# A nanobody against a hemerythrin-like protein

The target is a hemerythrin-like domain-containing protein from Enterobacteriaceae.

Target sequence: MREYRQAKEKLDSLIFAIWLNNSLNNNVCDYSVIREEMNDIIVPYVYRKELDDVIAAVNLMISSEPTVRQEHNEILFKRLLDLYARLAGHLAVENYLLAKIY

Starting nanobody, numbered sequentially along the chain, as the target is: QVQLVESGGGSVQAGGSLRLSCAASGSTSSINPMGWFRQAPGKEREGVAALYTGTGSTYYADSVKGRFTVSLDNAKNTVYLQMNSLKPEDTALYYCAALEFYRDSSGKLVQNNYWGQGTQVTVSA

Predicted starting complex, target first:
């Protein structure tokens, strides 16, 4: 439970950083650091594929030639938003159920 | 389809406080995050703070940590930026921005960015 909330907080920070980077048209993200942070994220098993897809997209960014970096960045952001949406929905259901018990 | 309207800017002496508001209207159910950007004369636009409504998480640029607080009124779809201990370096045009993302009926991820027109903050020495 705590690890999923921590994962969502890390994803919040990454979404913000990449959203800022894209919004400022300023490619200052360090994708090797992002990969390291993603490797520490723990998600429910049913979302393991989505986590792996984000990590693959980060690896794609790290290996990108300049001519395709924008395309690869769009893939990464889409995958990141998708994982976040799934994890956020999971935590919202758990919070609702906990509120019903207490 | 979403409109963002900032308010609360103005002039204040160094050390003073201001509270900015950003009201979101239209189809706002899938707005997350919302945040604040600023642009000083002759400088590039920079991110200031953001709020993620799903978790309640906040994010702050290092230059404003401890001085600025972002908050949300869900009933009004309004995000606030409380700015304390203002410095002349905080003088800028402040923009509200929002990310909309959701999965549509076909399962496709939709994402859009929205921007307000900005509200001026001026901090005198």
């Amino acid at each position: 439970m705590r690890e999923y909330r921590q994962a969502k907080e890390k994803l919040d920070s990454l979404i913000f950083a990449i959203w800022l980077n894209n919004s400022l048209n300023n490619n200052v993200c360090d994708y090797s650091v992002i990969r390291e942070e993603m490797n520490d994220i723990i998600v429910p098993y049913v979302y393991r594929k989505e986590l792996d897809d984000v990590i693959a997209a980060v690896n794609l960014m790290i290996s990108s030639e300049p001519t395709v970096r924008q395309e690869h960045n769009e893939i990464l952001f889409k995958r990141l938003l998708d994982l976040y949406a799934r994890l956020a929905g999971h935590l919202a259901v758990e919070n609702y159920l906990l509120a019903k018990i207490y | 389809q979403v409109q963002l309207v900032e308010s609360g800017g103005g002039s204040v002496q160094a050390g003073g406080s201001l509270r900015l508001s950003c009201a979101a209207s239209g189809s706002t159910s899938s707005i997350n995050p919302m945040g604040w950007f600023r642009q000083a004369p002759g400088k590039e636009r920079e991110g200031v703070a953001a709020l993620y409504t799903g978790t309640g998480s906040t994010y702050y640029a290092d230059s404003v940590k401890g001085r600025f607080t972002v908050s949300l009124d869900n009933a009004k779809n309004t995000v606030y930026l409380q700015m304390n201990s203002l410095k002349p370096e905080d003088t800028a045009l402040y923009y509200c921005a929002a990310l909309e993302f959701y999965r549509d009926s076909s399962g496709k991820l939709v994402q859009n960015n929205y921007w307000g027109q900005g509200t001026q903050v001026t901090v005198s020495a």

All structures and changes in binding described here are computed predictions, not measurements.

## CDR3 and CDR1 against the target's helices

Q: Is Phe101Gln, in CDR3, predicted to be a neutral change for binding?

A: No, it is detrimental, and the starting design remains the current lead. The binder's Phe101 rests against target Leu81 and Tyr84, whereas the glutamine variant has no reliable pose. A polar amide is probably a poor substitute for a ring on this hydrophobic patch.

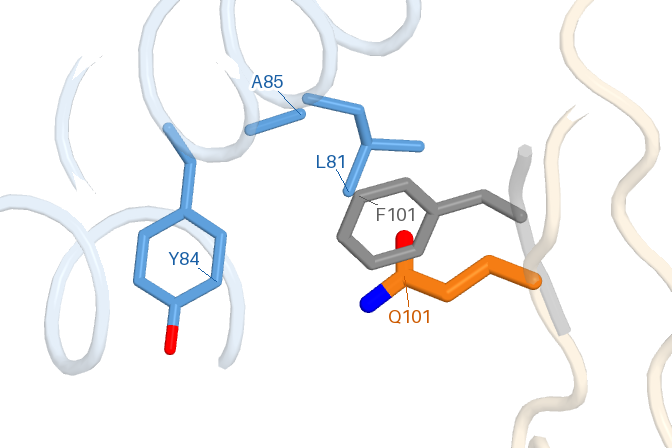
Phe101Gln near target Leu81, Tyr84 and Ala85, with the old side chain gray, the new one orange and the target's residues blue. Each close-up shows one of several predicted models, with close polar atoms joined by dashes; the discussion ignores those that don't recur across predictions.

Q: Is Pro33Ile/Ala97Arg, spanning CDR1 and CDR3, predicted to improve on the current lead?

A: Yes, and both changes are carried forward. The binder's Pro33 and Ala97 each lie against target Trp19. Ile33 keeps that contact and adds target Phe16, while Arg97 extends along Trp19 to hydrogen-bond with target Ser23. The binder's Tyr52 also gains contact with target Tyr84. Isoleucine suits aromatic neighbours, and arginine offers a nonpolar stem with a polar tip, but this round cannot divide the credit between them.

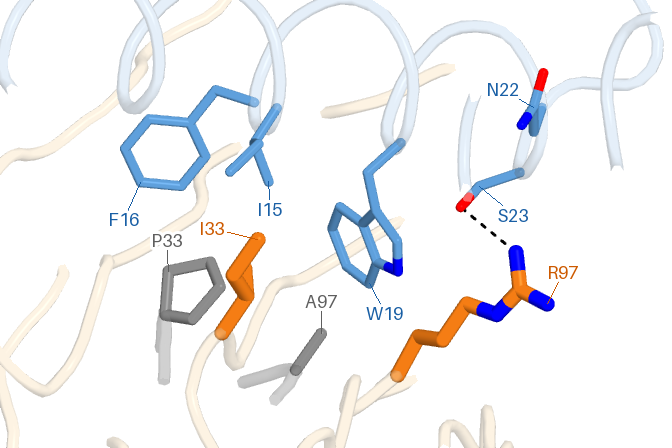
Pro33Ile/Ala97Arg with target Phe16, Trp19 and Ser23.

## Around CDR2 and the flanks of CDR3

Q: Can the CDR2 variant Tyr52Leu out-bind the current lead in the predictions?

A: Yes, it can, and Leu52 is kept. Leucine touches the same target residues as tyrosine: Asp12, Phe16 and Tyr84. What differs is the surroundings. The binder's Thr55 now meets target Lys8 and its Ser57 hydrogen-bonds to target Asp12, although its Ile33 loses target Phe16. The smaller hydrophobic side chain may let CDR2 settle closer.

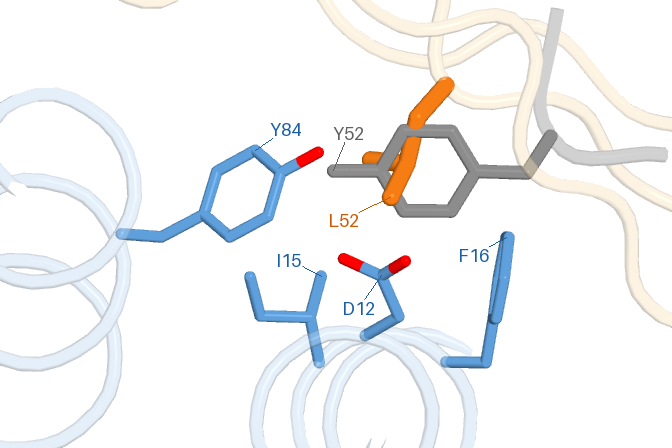
Tyr52Leu among target Asp12, Phe16 and Tyr84.

Q: Is Arg97Ala/Gln111Pro, both in CDR3, expected to leave binding unchanged?

A: No, it is detrimental. Ala97 still touches target Trp19 but gives up arginine's hydrogen bond to target Ser23, which the binder's Asn113 now bonds instead. Gln111 only grazes target Glu74, Phe77, Lys78 and Leu81, and proline grazes just Phe77. The binder also loses the contact of Leu99 with target Leu81 and the salt bridge from Arg103 to target Asp82. Either the shorter side chain or proline's rigid backbone could be responsible.

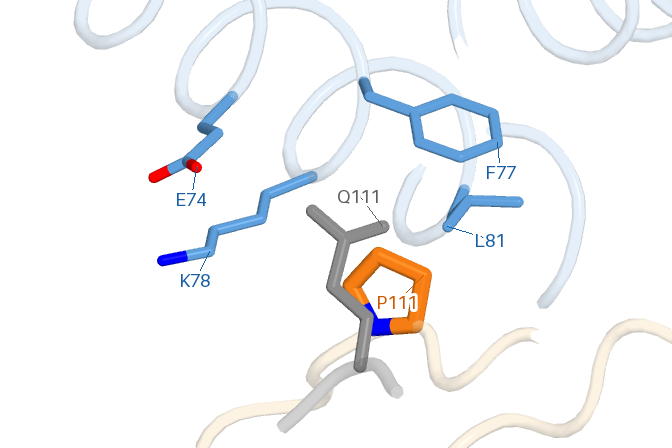
Gln111Pro beside target Glu74, Phe77, Lys78 and Leu81.

Q: Would Leu52Glu be a predicted improvement on the current lead?

A: No, it is a step backward. Glutamate keeps leucine's contact with target Phe16, but loses target Tyr84 and brings a negative charge close to target Asp12. The binder's Thr55 leaves target Lys8, and its Ser57 no longer hydrogen-bonds to Asp12. Lost hydrophobic packing is a plausible cause, perhaps along with charge repulsion.

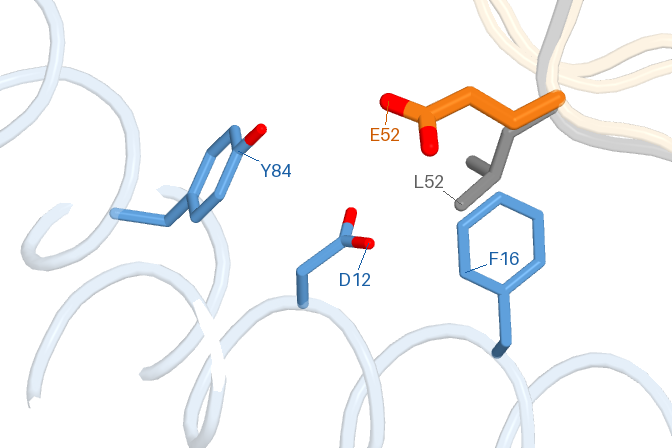
Leu52Glu with target Asp12, Phe16 and Tyr84, the old binder laid onto the new pose.

## The binder's side facing target Trp19 and Leu81

Q: Is the Ile33Glu variant computed to out-bind the current lead?

A: No, it falls far short. The binder's Ile33 sits against target Trp19, and with glutamate there the complex cannot be modelled with confidence. Proline and isoleucine both give that ring a nonpolar partner, whereas a carboxylate would probably lose contact with water and get little in return.

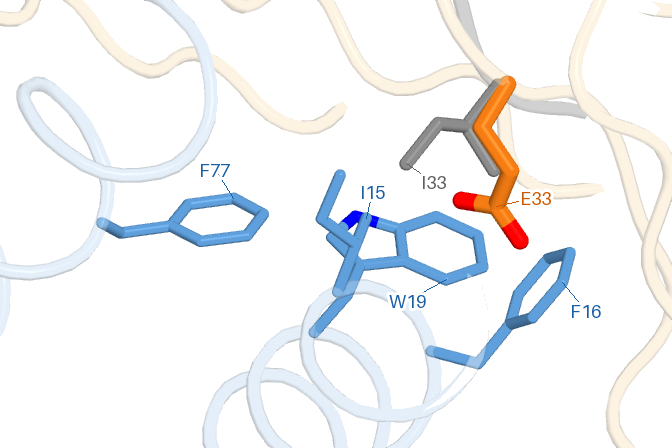
Ile33Glu laid onto the earlier design's pose, near target Ile15, Phe16, Trp19 and Phe77.

Q: Is Phe101Val neutral as far as predicted binding goes?

A: Yes, about neutral, so the current lead keeps phenylalanine. In this design the binder's Phe101 lies against target Leu81 and Asp82, while valine only brushes Leu81. The reduced contact costs nothing evident, which suggests that the aromatic ring is dispensable.

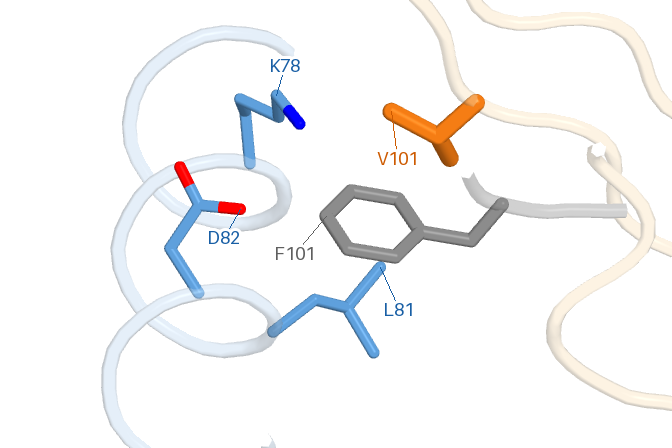
Phe101Val beside target Lys78, Leu81 and Asp82.

Q: Do the predictions put Phe101Met ahead of the current lead?

A: Yes, it is an improvement, and Met101 is carried forward. Methionine keeps target Leu81 and trades Asp82 for Lys78. In CDR2, the binder's Thr55 now touches target Tyr84 and its Ser57 hydrogen-bonds to it, while its Leu99 and Leu109 lose target Leu81 and Asp82 respectively. A flexible nonpolar chain may fit between Leu81 and the lysine's stem better than a rigid ring or a short branch does.

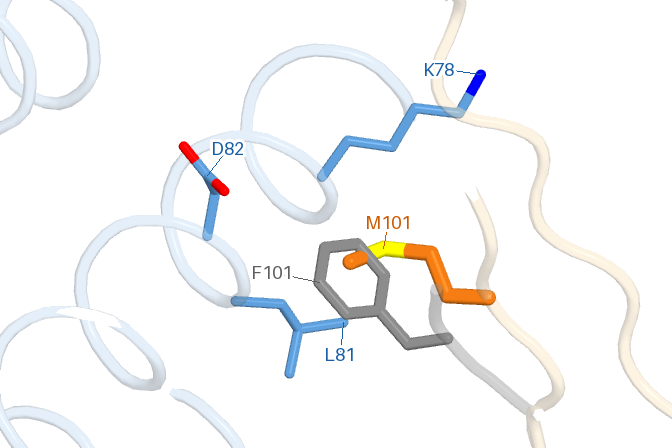
Phe101Met beside target Lys78, Leu81 and Asp82.

Q: Can Gly35Thr, in CDR1, beat the current lead on predicted binding?

A: No, it falls far short. The binder's Gly35 only skims target Trp19, and the threonine variant yields no trustworthy pose. Glycine may matter for the room it leaves, since a branched side chain could crowd the tryptophan or disturb the nanobody's own fold.

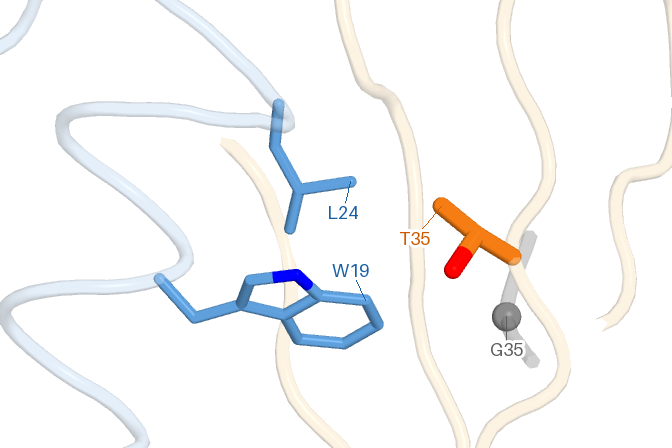
Gly35Thr near target Trp19 and Leu24.

## CDR2 and CDR3 beside target Phe16 and Lys78

Q: Is Leu51Phe/Leu52Gln, in CDR2, predicted to be neutral?

A: No, it is strongly detrimental, and no dependable pose emerges. The binder's Leu51 has only a glancing contact with target Phe16, but its Leu52 nestles among target Asp12, Phe16 and Tyr84. Added bulk at 51, added polarity at 52, or both could be the cause.

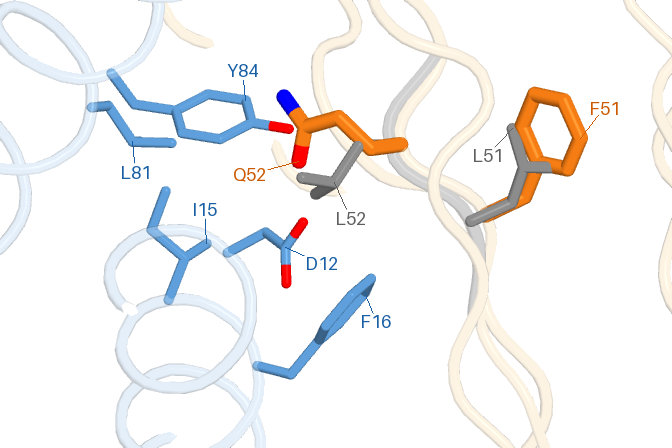
Leu51Phe/Leu52Gln laid onto the earlier design's pose, with target Asp12, Phe16 and Tyr84.

Q: Is Leu52Asn/Met101Leu expected to improve on the current lead?

A: No, it is a large step backward. The binder's Leu52 covers target Phe16 and Tyr84, and its Met101 lies along target Lys78 and Leu81, but the variant cannot be placed reliably. The short, polar asparagine is the likelier culprit, since leucine at 101 stays hydrophobic, though the pairing leaves that unproven.

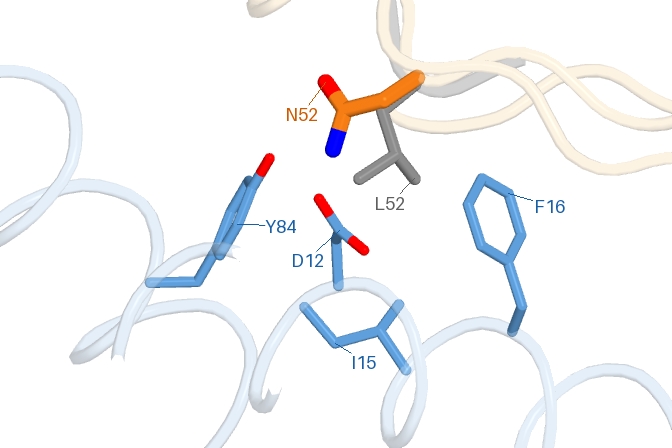
Leu52Asn laid onto the earlier design's pose, with target Asp12, Phe16 and Tyr84.

Q: Can Leu109Ala, in CDR3, out-bind the current lead as modelled?

A: No, it falls short. The binder's Leu109 leans on target Lys78, and alanine makes no lasting contact with the target. A lysine's stem is a useful nonpolar surface, and a methyl group is probably too short to reach it.

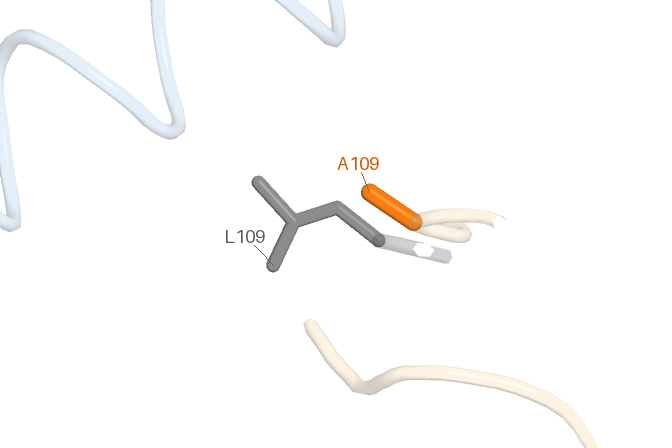
Leu109Ala, the old binder laid onto the new pose, with no target residue close enough to be drawn.

## The base of CDR3 and the CDR2 strands

Q: Does Arg97Thr leave predicted binding as it is?

A: No, it is strongly detrimental, leaving no credible pose. The binder's Arg97 runs along target Trp19 and hydrogen-bonds to target Ser23, a span threonine probably cannot cover. Length is unlikely to be the whole reason, because designs with alanine here do retain a pose. Threonine's branching may also fit poorly.

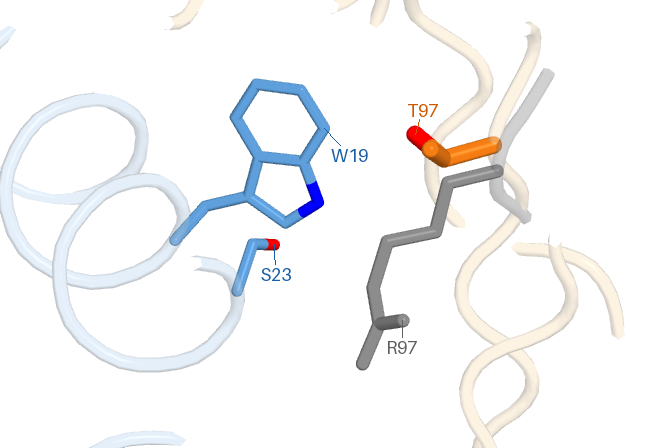
Arg97Thr beside target Trp19 and Ser23.

Q: Is Leu52Gln on its own a predicted improvement over the current lead?

A: No, it is a large step backward. Leucine's fit against target Asp12, Phe16 and Tyr84 gives way to an uncertain pose, so this change suffices for a large loss without Leu51Phe. Glutamine is uncharged, which suggests that polarity itself is the problem at 52. The contacts do not explain why glutamate is less damaging.

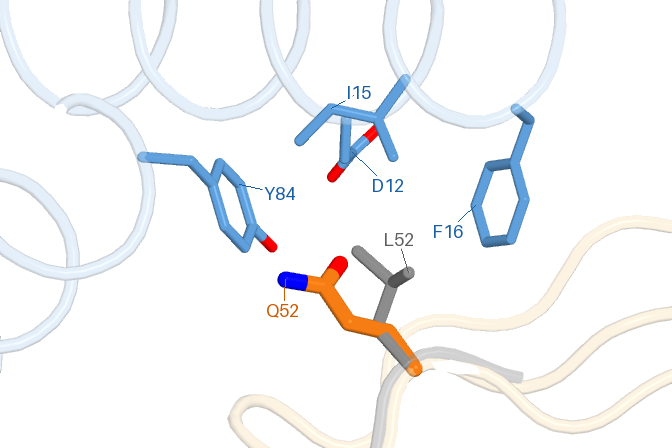
Leu52Gln laid onto the earlier design's pose, with target Asp12, Phe16 and Tyr84.

Q: Can Tyr59Trp, in CDR2, surpass the current lead in computed binding?

A: No, it roughly ties, and Tyr59 stays. Both rings lie against target Phe16 and Leu20, and a new contact between the binder's Ile33 and target Phe77 brings no clear advantage. Tyrosine seems to cover this patch adequately already.

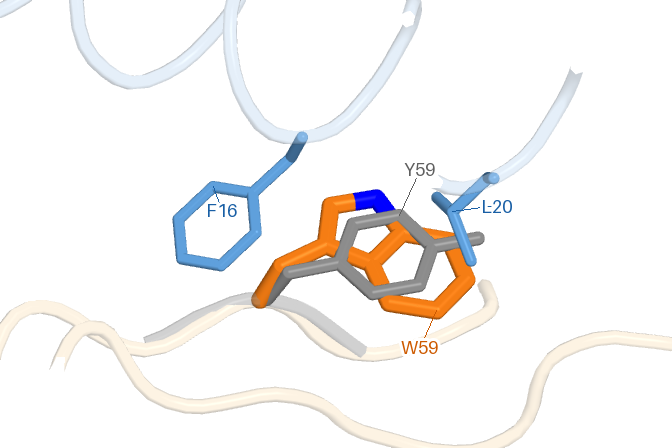
Tyr59Trp against target Phe16 and Leu20.

Q: Is Ala98Ile, in CDR3, expected to be neutral for binding?

A: No, it is detrimental. The binder's Ala98 just brushes target Trp19, and isoleucine finds no steady partner on the target. Meanwhile the binder's Ser57 loses its hydrogen bond to target Tyr84, and its Met101 loses target Lys78. The extra bulk may act indirectly by shifting the loops.

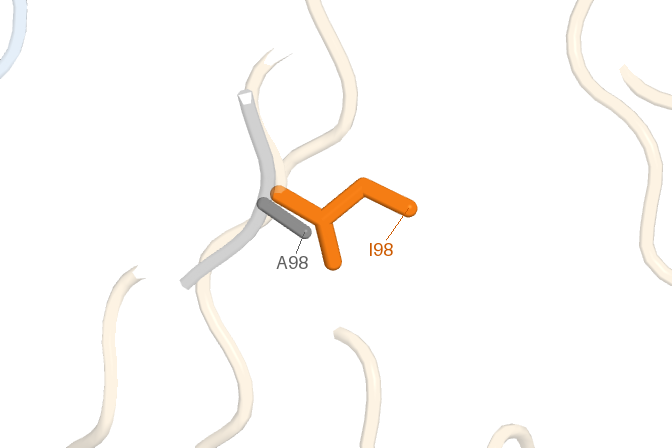
Ala98Ile, with no target residue close enough to be drawn.

## What this target wants from a binder

The best design carries Pro33Ile/Tyr52Leu/Ala97Arg/Phe101Met. It is predicted to bind far better than the start, with moderate confidence in the modelled interface.

Final sequence: QVQLVESGGGSVQAGGSLRLSCAASGSTSSINIMGWFRQAPGKEREGVAALLTGTGSTYYADSVKGRFTVSLDNAKNTVYLQMNSLKPEDTALYYCRALEMYRDSSGKLVQNNYWGQGTQVTVSA

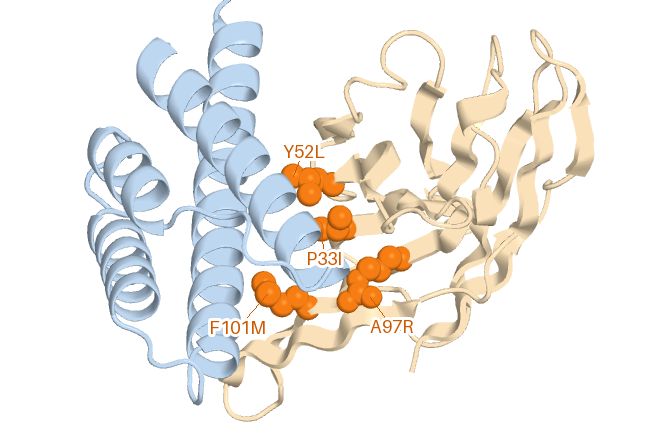
The whole final complex, with the target pale blue, the binder pale orange and the side chains that differ from the start as orange spheres.

The predictions favor nonpolar cover for the target's helical face around Phe16, Trp19 and Leu20. The binder supplies it through Ile33, Ala50, Tyr59 (or tryptophan) and Leu99, with framework Phe37 alongside. At the edges, they favor leucine at binder position 52, against target Phe16 and Tyr84, flexible methionine at 101, against target Lys78 and Leu81, and leucine over alanine at 109.

The favored polar groups have partners: binder Arg97 hydrogen-bonds to target Ser23, Asn113 to target Trp19, Ser57 to target Asp12 and Tyr84, and Thr55 to target Tyr84. The predictions argue against glutamate at binder position 33, polar side chains at 52, glutamine at 101 and threonine at 97. They also favor leaving the binder's Gly35 and Ala98 small, even though both make little contact with the target.